# Fitting a nanobody to a PqqD family protein

The target, a PqqD family protein from Thermodesulfobacteriota, presents a site where hydrophobic helical surfaces lie beside acidic side chains and exposed backbone. A binder has to cover the greasy parts without stripping water from polar groups that it cannot partner. The structures and binding changes described here all come from computation, and none from measurement.

Target sequence: MLFRKKTPATPSPQDRRHALACIPVRNPEVEDEMQENGELRLSWPVEVRPWFQGVFKRFSLQQNAVITRKLQLDILGMTVWKLVDGEKSVGEIVTAFQELYQLEQREAEIAVTSFFKELGRRGLVAMRSPGE

Starting nanobody (VHH): AVQLQASGGGFVQPGGSLRLSCAASGFTFRLYTMGWFRQAPGKEREFVSAISYLGDSTYYADSVKGRFTISRDNSKNTVYLQMNSLRAEDTATYYCAAEISLIGPFGFGDAYWGQGTQVTVSS

Co-folded model of the target and the binder:
Amino acid sequence: MLFRKKTPATPSPQDRRHALACIPVRNPEVEDEMQENGELRLSWPVEVRPWFQGVFKRFSLQQNAVITRKLQLDILGMTVWKLVDGEKSVGEIVTAFQELYQLEQREAEIAVTSFFKELGRRGLVAMRSPGE
Amino acid sequence: AVQLQASGGGFVQPGGSLRLSCAASGFTFRLYTMGWFRQAPGKEREFVSAISYLGDSTYYADSVKGRFTISRDNSKNTVYLQMNSLRAEDTATYYCAAEISLIGPFGFGDAYWGQGTQVTVSS
């Protein structure tokens, strides 16, 4: 429901601590390009294997289509993206973002965690658990 | 507490104009993308317009392009929707929404929402 009040589920303190301790890692195939408006455009290849292409592989006609996906980050998203270095945890990135823009901790945490959820869904980042 | 208070609705004849306002408090307004949505009785809520936090990018549903203009005033924590050439099909409750958008243009999936203001366009 699109107009529901923003009332995030309250995960256990342990679940929140684990999520904030994860380390985002960029997909190495992502290329970035600064746009004239100051926003950052990400592009990356995606192989597409529709189920109907699986039917054709018996006839040696199978081909993996490669589509270039693009995603535009606004300036705030670019700032967070530039903080992804494979070393900082989500929590450390939240703190850096909060300090740069003088946000309340909850505002920064919600924005950053939602961002990484969406980037993860698109395959732009993966999460590494600390010590594993 | 976060509040988004939409106002400026009313009754207007076709071809008329209204200016909606959405006054915001309880969050860092200058960093939020602001949007307007509307919902007519018996219909699903639909996107109307959005403006980036810098005010340099504006977006409109095809049904309102050329007639509606979104703007913002960060000194007043307020977003506006100037609605011109109003039609009967613009009759709806208009809601404002606010989200820190890190991915352009916007989604409003984790947005704050206001209560809305009624716009009725009728002869």

Numbering runs sequentially along each chain and follows no antibody scheme. Target residues are labelled as such, and all others belong to the nanobody. Each variant is built on, and compared with, the baseline: the best design so far.

## The three binding loops and the target's helices

The first variant combines R30Y in CDR1 with I100G in CDR3. R30 hydrogen-bonds to the backbone of target Y101, and I100 rests against target L103 and A111. Predicted affinity falls sharply, and no reliable binding mode emerges. Glycine removes a hydrophobic side chain and may loosen the loop, but either mutation could be responsible.

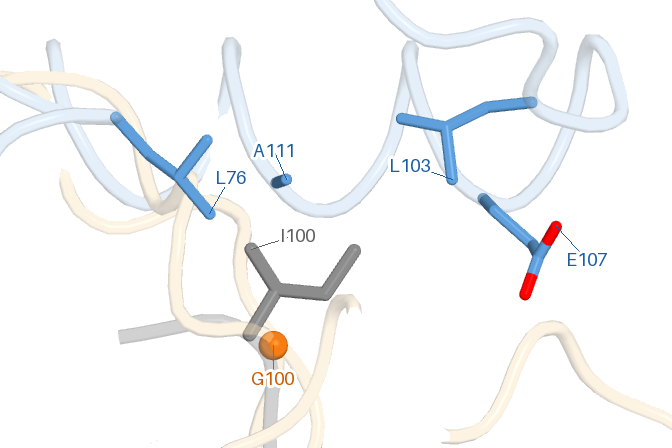
I100G laid onto the baseline's pose near target L76, L103, E107 and A111, with the old side chain gray, the new residue orange and target residues blue. Only one of the repeated predictions is pictured each time, with dashes for its possible hydrogen bonds; the text follows the consensus of the predictions, so the two can differ.

L102H changes a CDR3 residue that sits in a pocket formed by target L76, G77, V80 and F115 and shares a backbone hydrogen bond with target D74. The variant ranks far worse. It cannot be placed with confidence, plausibly because a polar imidazole suits these nonpolar walls poorly.

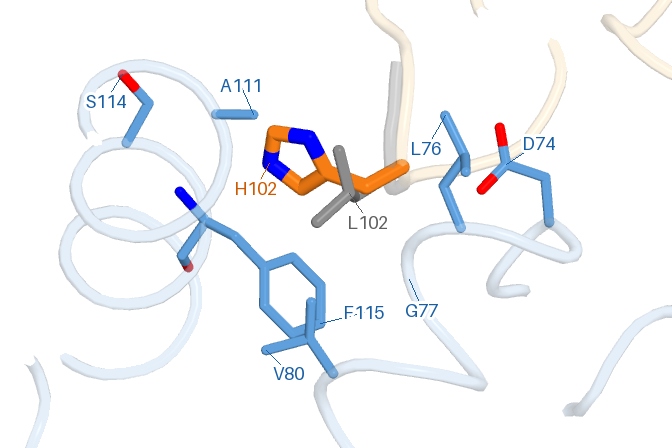
L102H among target D74, L76, G77, V80 and F115.

In CDR2, Y53R replaces a ring lying against target L76. The mutation is predicted to diminish binding. Arginine keeps that contact and forms a salt bridge with target D74, but the nanobody shifts. The hydrogen bonds from R30 and L102 are lost, and D56 approaches the like-charged target E39. These costs seem to outweigh the new charge pair.

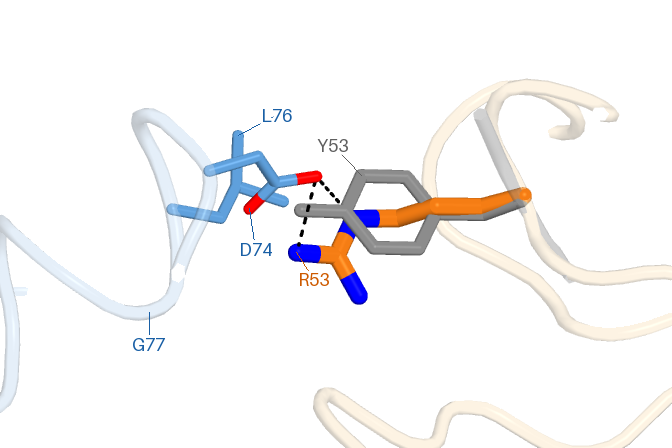
Y53R beside target D74, L76 and G77, with the old binder laid onto the new pose.

I100M and L102Q together alter the contact with target L103 and A111 and the leucine in the pocket. Predicted affinity falls steeply, leaving no trustworthy pose. Burying glutamine's amide may be costly, as suspected for histidine, though the methionine's share is unknown.

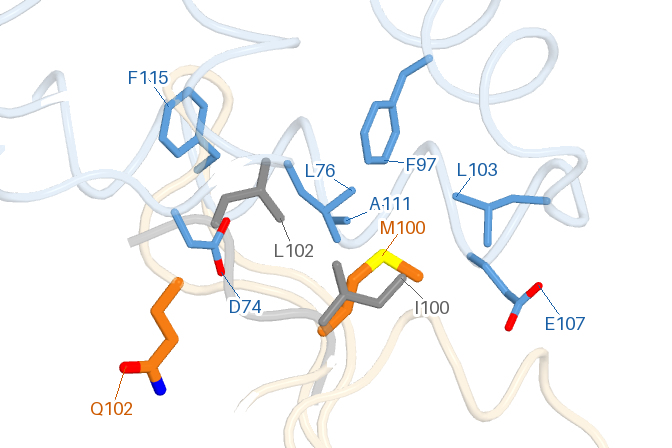
L102Q and I100M laid onto the baseline's pose near target L76, F97, L103, A111 and F115.

L102M alone exchanges the leucine touching target L76, G77, V80 and F115 for a longer, unbranched side chain. Predicted affinity rises, and this variant becomes the baseline. Methionine preserves those contacts and the backbone bond while also reaching target F97 and A111. Its flexible, nonpolar chain probably fills the pocket more completely.

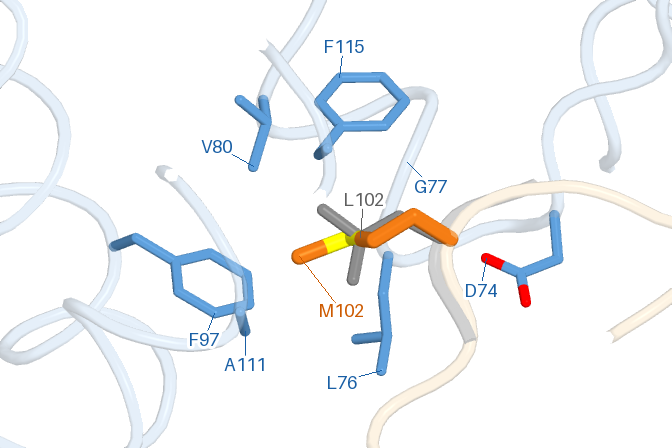
L102M with target L76, V80, F97, A111 and F115.

## CDR3 in and around the pocket

Next, I100Q accompanies G104S. I100 touches target L103 and A111, while G104 pairs its backbone with that of target Q72. The variant ranks far worse. In a shifted pose, S104 keeps the backbone bond and adds a hydrogen bond to target E39, but Q100 only grazes target S114 and F115, and T28 loses its hold on target L103 and E107. New polar contacts, including a salt bridge from R30 to target E107, apparently fail to compensate.

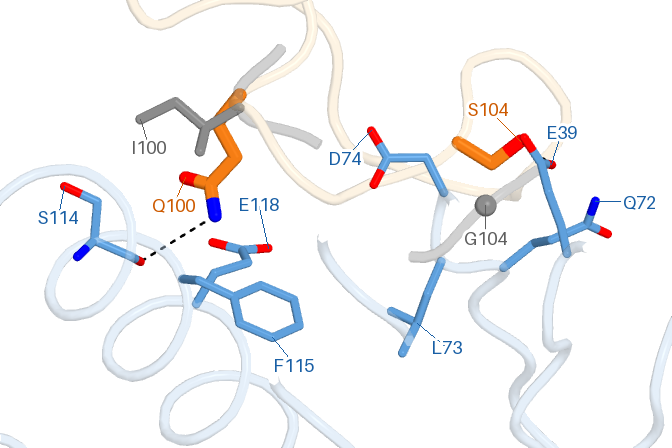
I100Q and G104S near target E39, Q72, S114 and F115, with the old binder laid onto the new pose.

Y53R returns alongside S101K, replacing the tyrosine on target L76 and a serine that brushes target D74 and L76. The pair is predicted to diminish binding greatly, and no dependable complex results. Nearby acidic residues evidently do not guarantee a benefit from added positive charge.

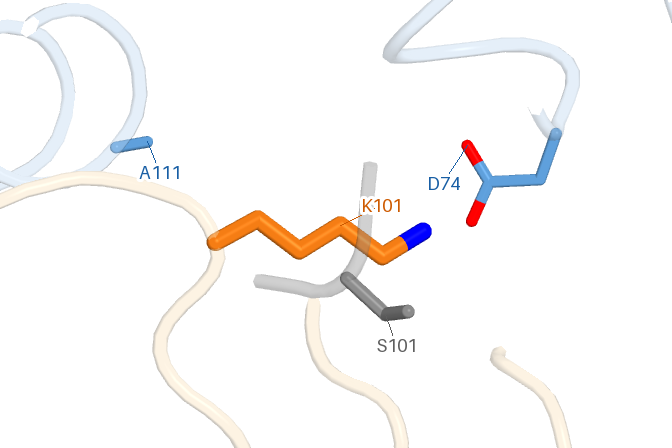
S101K laid onto the baseline's pose near target D74 and A111.

I100T and G109E change the isoleucine against target L103 and A111 and a glycine whose backbone hydrogen-bonds to target R4. Predicted affinity falls a long way, with no clear pose to inspect. Every replacement of I100 so far has accompanied a large loss, which suggests that its hydrophobic shape matters, although each came with a second mutation.

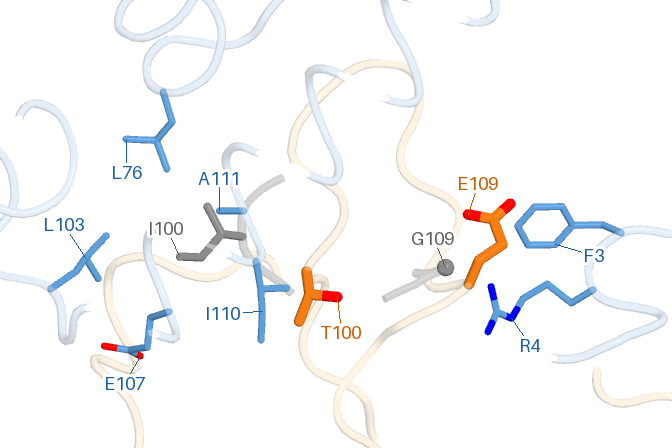
I100T and G109E laid onto the baseline's pose near target F3, R4, L103 and A111.

M102F puts a ring where methionine contacts target L76, G77, V80, F97, A111 and F115. This variant ranks worse. Phenylalanine touches the same residues and keeps the backbone bond, while Y32 stops packing against target E107. The contacts do little to explain the loss; perhaps a rigid ring enters awkwardly from this position.

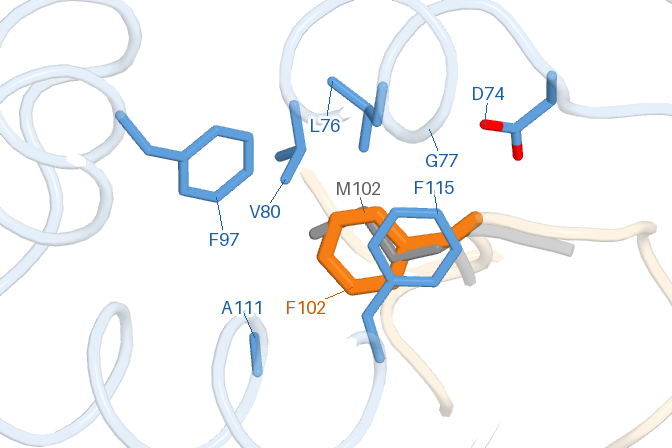
M102F among target L76, V80, F97, A111 and F115.

R30S with M102L removes the arginine bonded to the backbone of target Y101 and returns the pocket methionine to leucine. Predicted affinity falls. S30 finds no lasting partner, and L102 lacks methionine's contacts with target V80 and F97. Both losses may contribute.

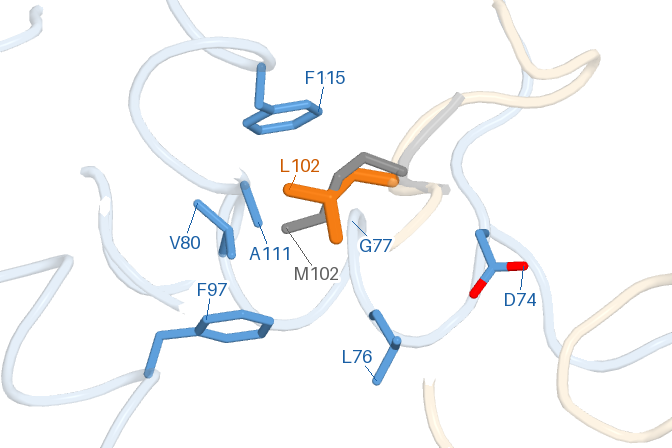
M102L beside target D74, V80, F97, A111 and F115.

M102I and I103V alter the pocket residue and its neighbor, which lies against target L71, F115 and E118. The variant ranks far worse, and its placement is uncertain. Both new side chains are hydrophobic, so shape is the likelier problem: isoleucine branches close to the backbone, and valine shortens the reach of position 103.

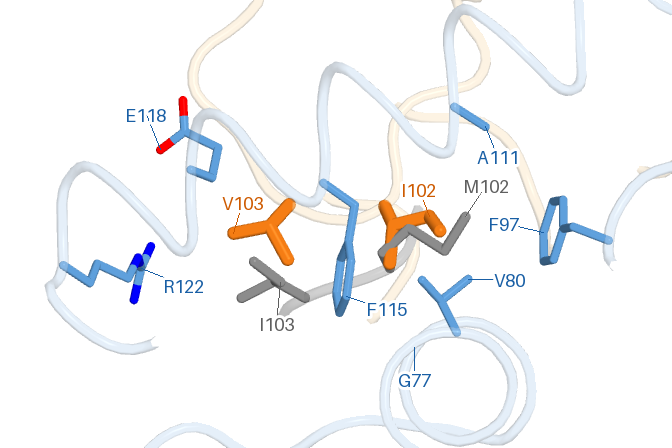
M102I and I103V with target V80, F97, F115 and E118.

## CDR2 and the base of CDR3

L54V and Y112A trim residues that make only glancing contact, L54 with target I75 and Y112 with target R106 and I110. Together they are predicted to diminish binding severely, and no convincing pose is found. Such light contacts do not explain this. One or both side chains may help support the loops.

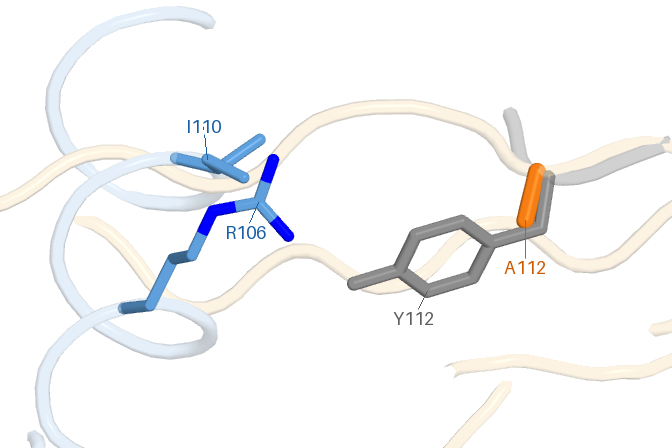
Y112A laid onto the baseline's pose near target R106 and I110.

M102L again replaces the pocket methionine, now with D110V, which removes a hydrogen bond to target S114. Predicted affinity is about unchanged, and the baseline keeps M102 and D110. Leucine again misses target V80 and F97, while V110 makes no stable contact. The aspartate's bond seems dispensable here, but the contacts do not show why giving up methionine carries no net cost.

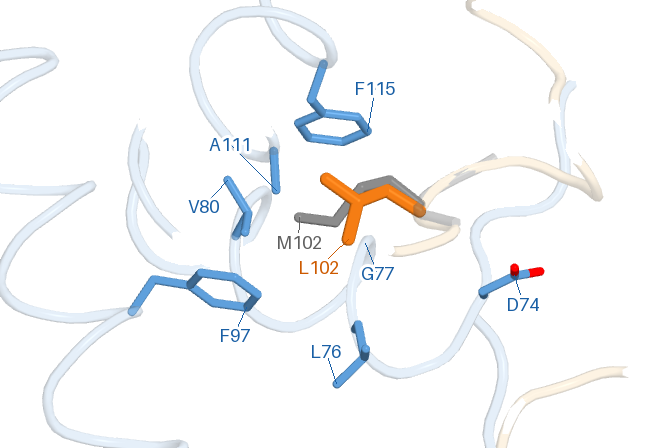
M102L near target L76, G77, V80, F97 and F115.

## The middle of CDR3

S101F is paired with M102F. The serine only skims target D74 and L76, whereas the methionine occupies the pocket. The combination is predicted to boost binding greatly, and both mutations enter the baseline.

The pose shifts, and the pocket changes occupant. F101 now contacts target L76, G77, V80, F97, A111, V112 and F115. F102 lies against target D74, keeping its backbone hydrogen bond and adding another. L31 and I100 gain contact with target L76, although I100 leaves target L103 and Y32 leaves target E107.

Because M102F alone ranks worse, the gain appears to depend on S101F, probably because a ring fits the pocket better from position 101. Whether S101F would suffice alone is untested.

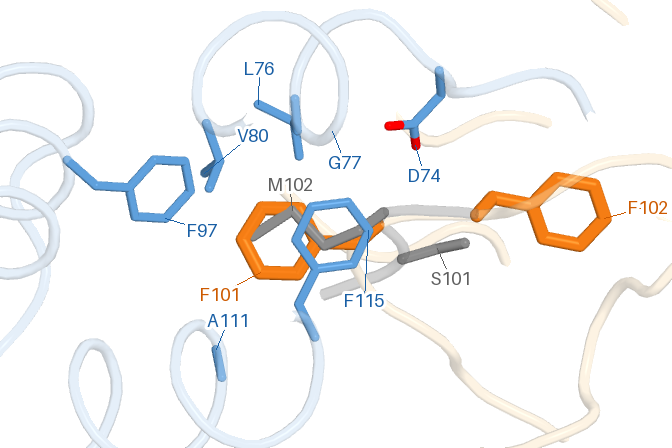
S101F and M102F with target D74, L76, V80, F97, A111 and F115.

## CDR1 and the rim of the site

T28F replaces a threonine that touches target L103 and hydrogen-bonds to target E107 through both backbone and side chain. Predicted affinity falls sharply. F28 leans on target E107 without those bonds, the nanobody moves, and R30 and L31 lose target Y101 while gaining target E107. A small hydroxyl-bearing residue likely positions CDR1 in a way that a bulky ring cannot.

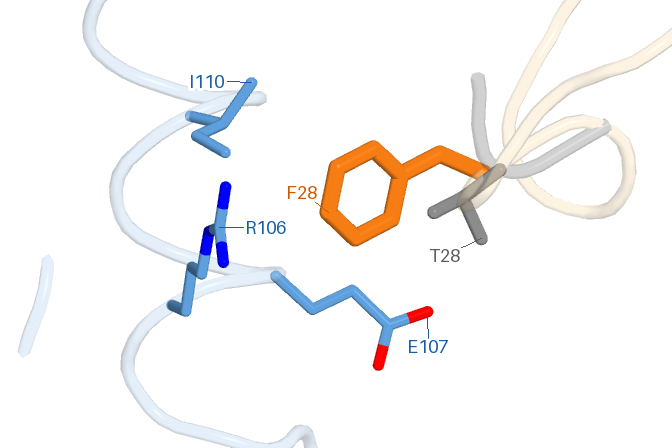
T28F near target R106, E107 and I110, with the old binder laid onto the new pose.

G109P stiffens a position that has no persistent target contact in this baseline. The variant ranks about the same and is not carried forward. P109 and I103 gain contact with target E118, and Y32 regains its bond to target E107. However, D110 nears the like-charged target E118 and Y112 leaves target K6, so gains and losses may cancel.

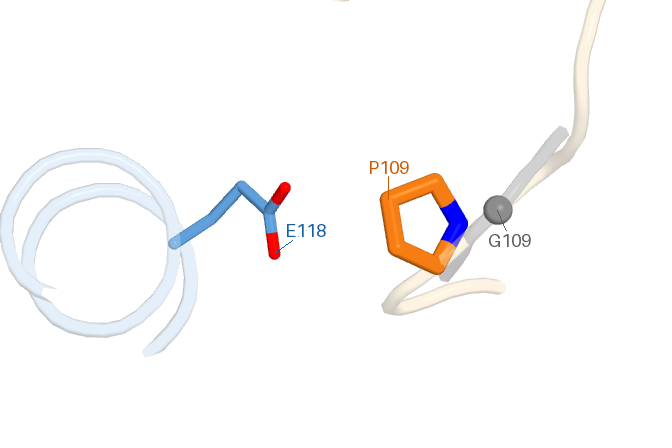
G109P beside target E118.

F106I changes another CDR3 residue without a steady partner on the target. Predicted affinity holds roughly level, and the baseline stays. I106 merely brushes target R122, consistent with a position that contributes little to the interface.

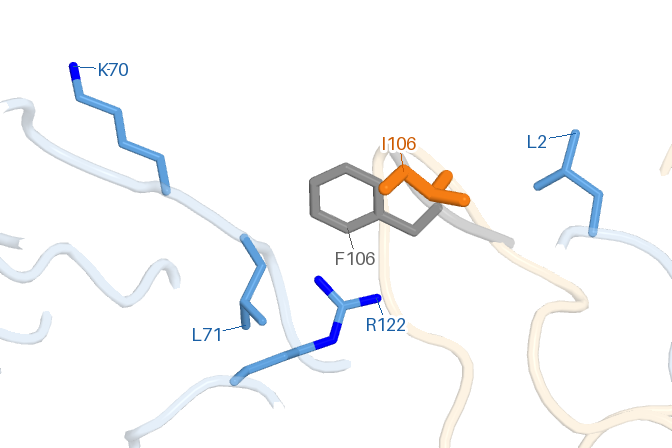
F106I with target L2, K70, L71 and R122.

## The interface as a whole

The best design carries S101F and L102F relative to the starting nanobody, and its predicted affinity is far higher.

Final sequence: AVQLQASGGGFVQPGGSLRLSCAASGFTFRLYTMGWFRQAPGKEREFVSAISYLGDSTYYADSVKGRFTISRDNSKNTVYLQMNSLRAEDTATYYCAAEIFFIGPFGFGDAYWGQGTQVTVSS

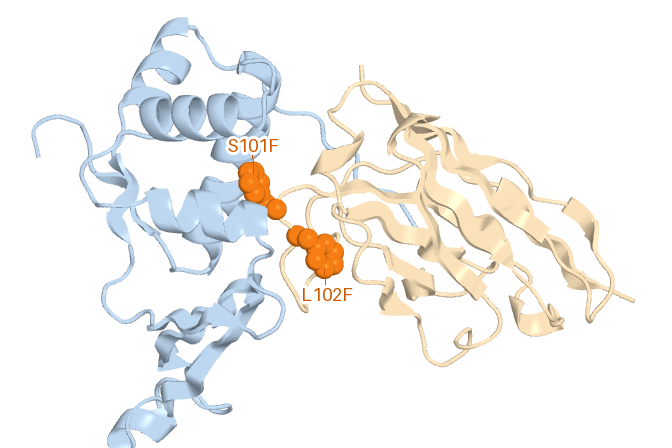
The final complex, with the target pale blue, the binder pale orange and side chains that differ from the start as orange spheres.

Above all, the predictions favor a large nonpolar side chain in the pocket lined by target L76, G77, V80, F97, A111, V112 and F115. The best arrangement found places F101 inside, with F102 outside against target D74. Hydrophobic I100 and I103 flank this pair, and the backbones of positions 102 and 104 bond to target D74 and Q72.

Around that core, the predictions favor keeping small, polar T28 at target E107, a hydrogen-bond donor such as R30 at target Y101, and aromatic Y53 on target L76. Positions 106, 109 and 110 appear more tolerant. The predictions argue against polar groups in the pocket, bulk at position 28, and salt bridges gained at the expense of existing contacts. Evidence from paired mutations also counsels caution in replacing I100 or trimming I103, L54 and Y112.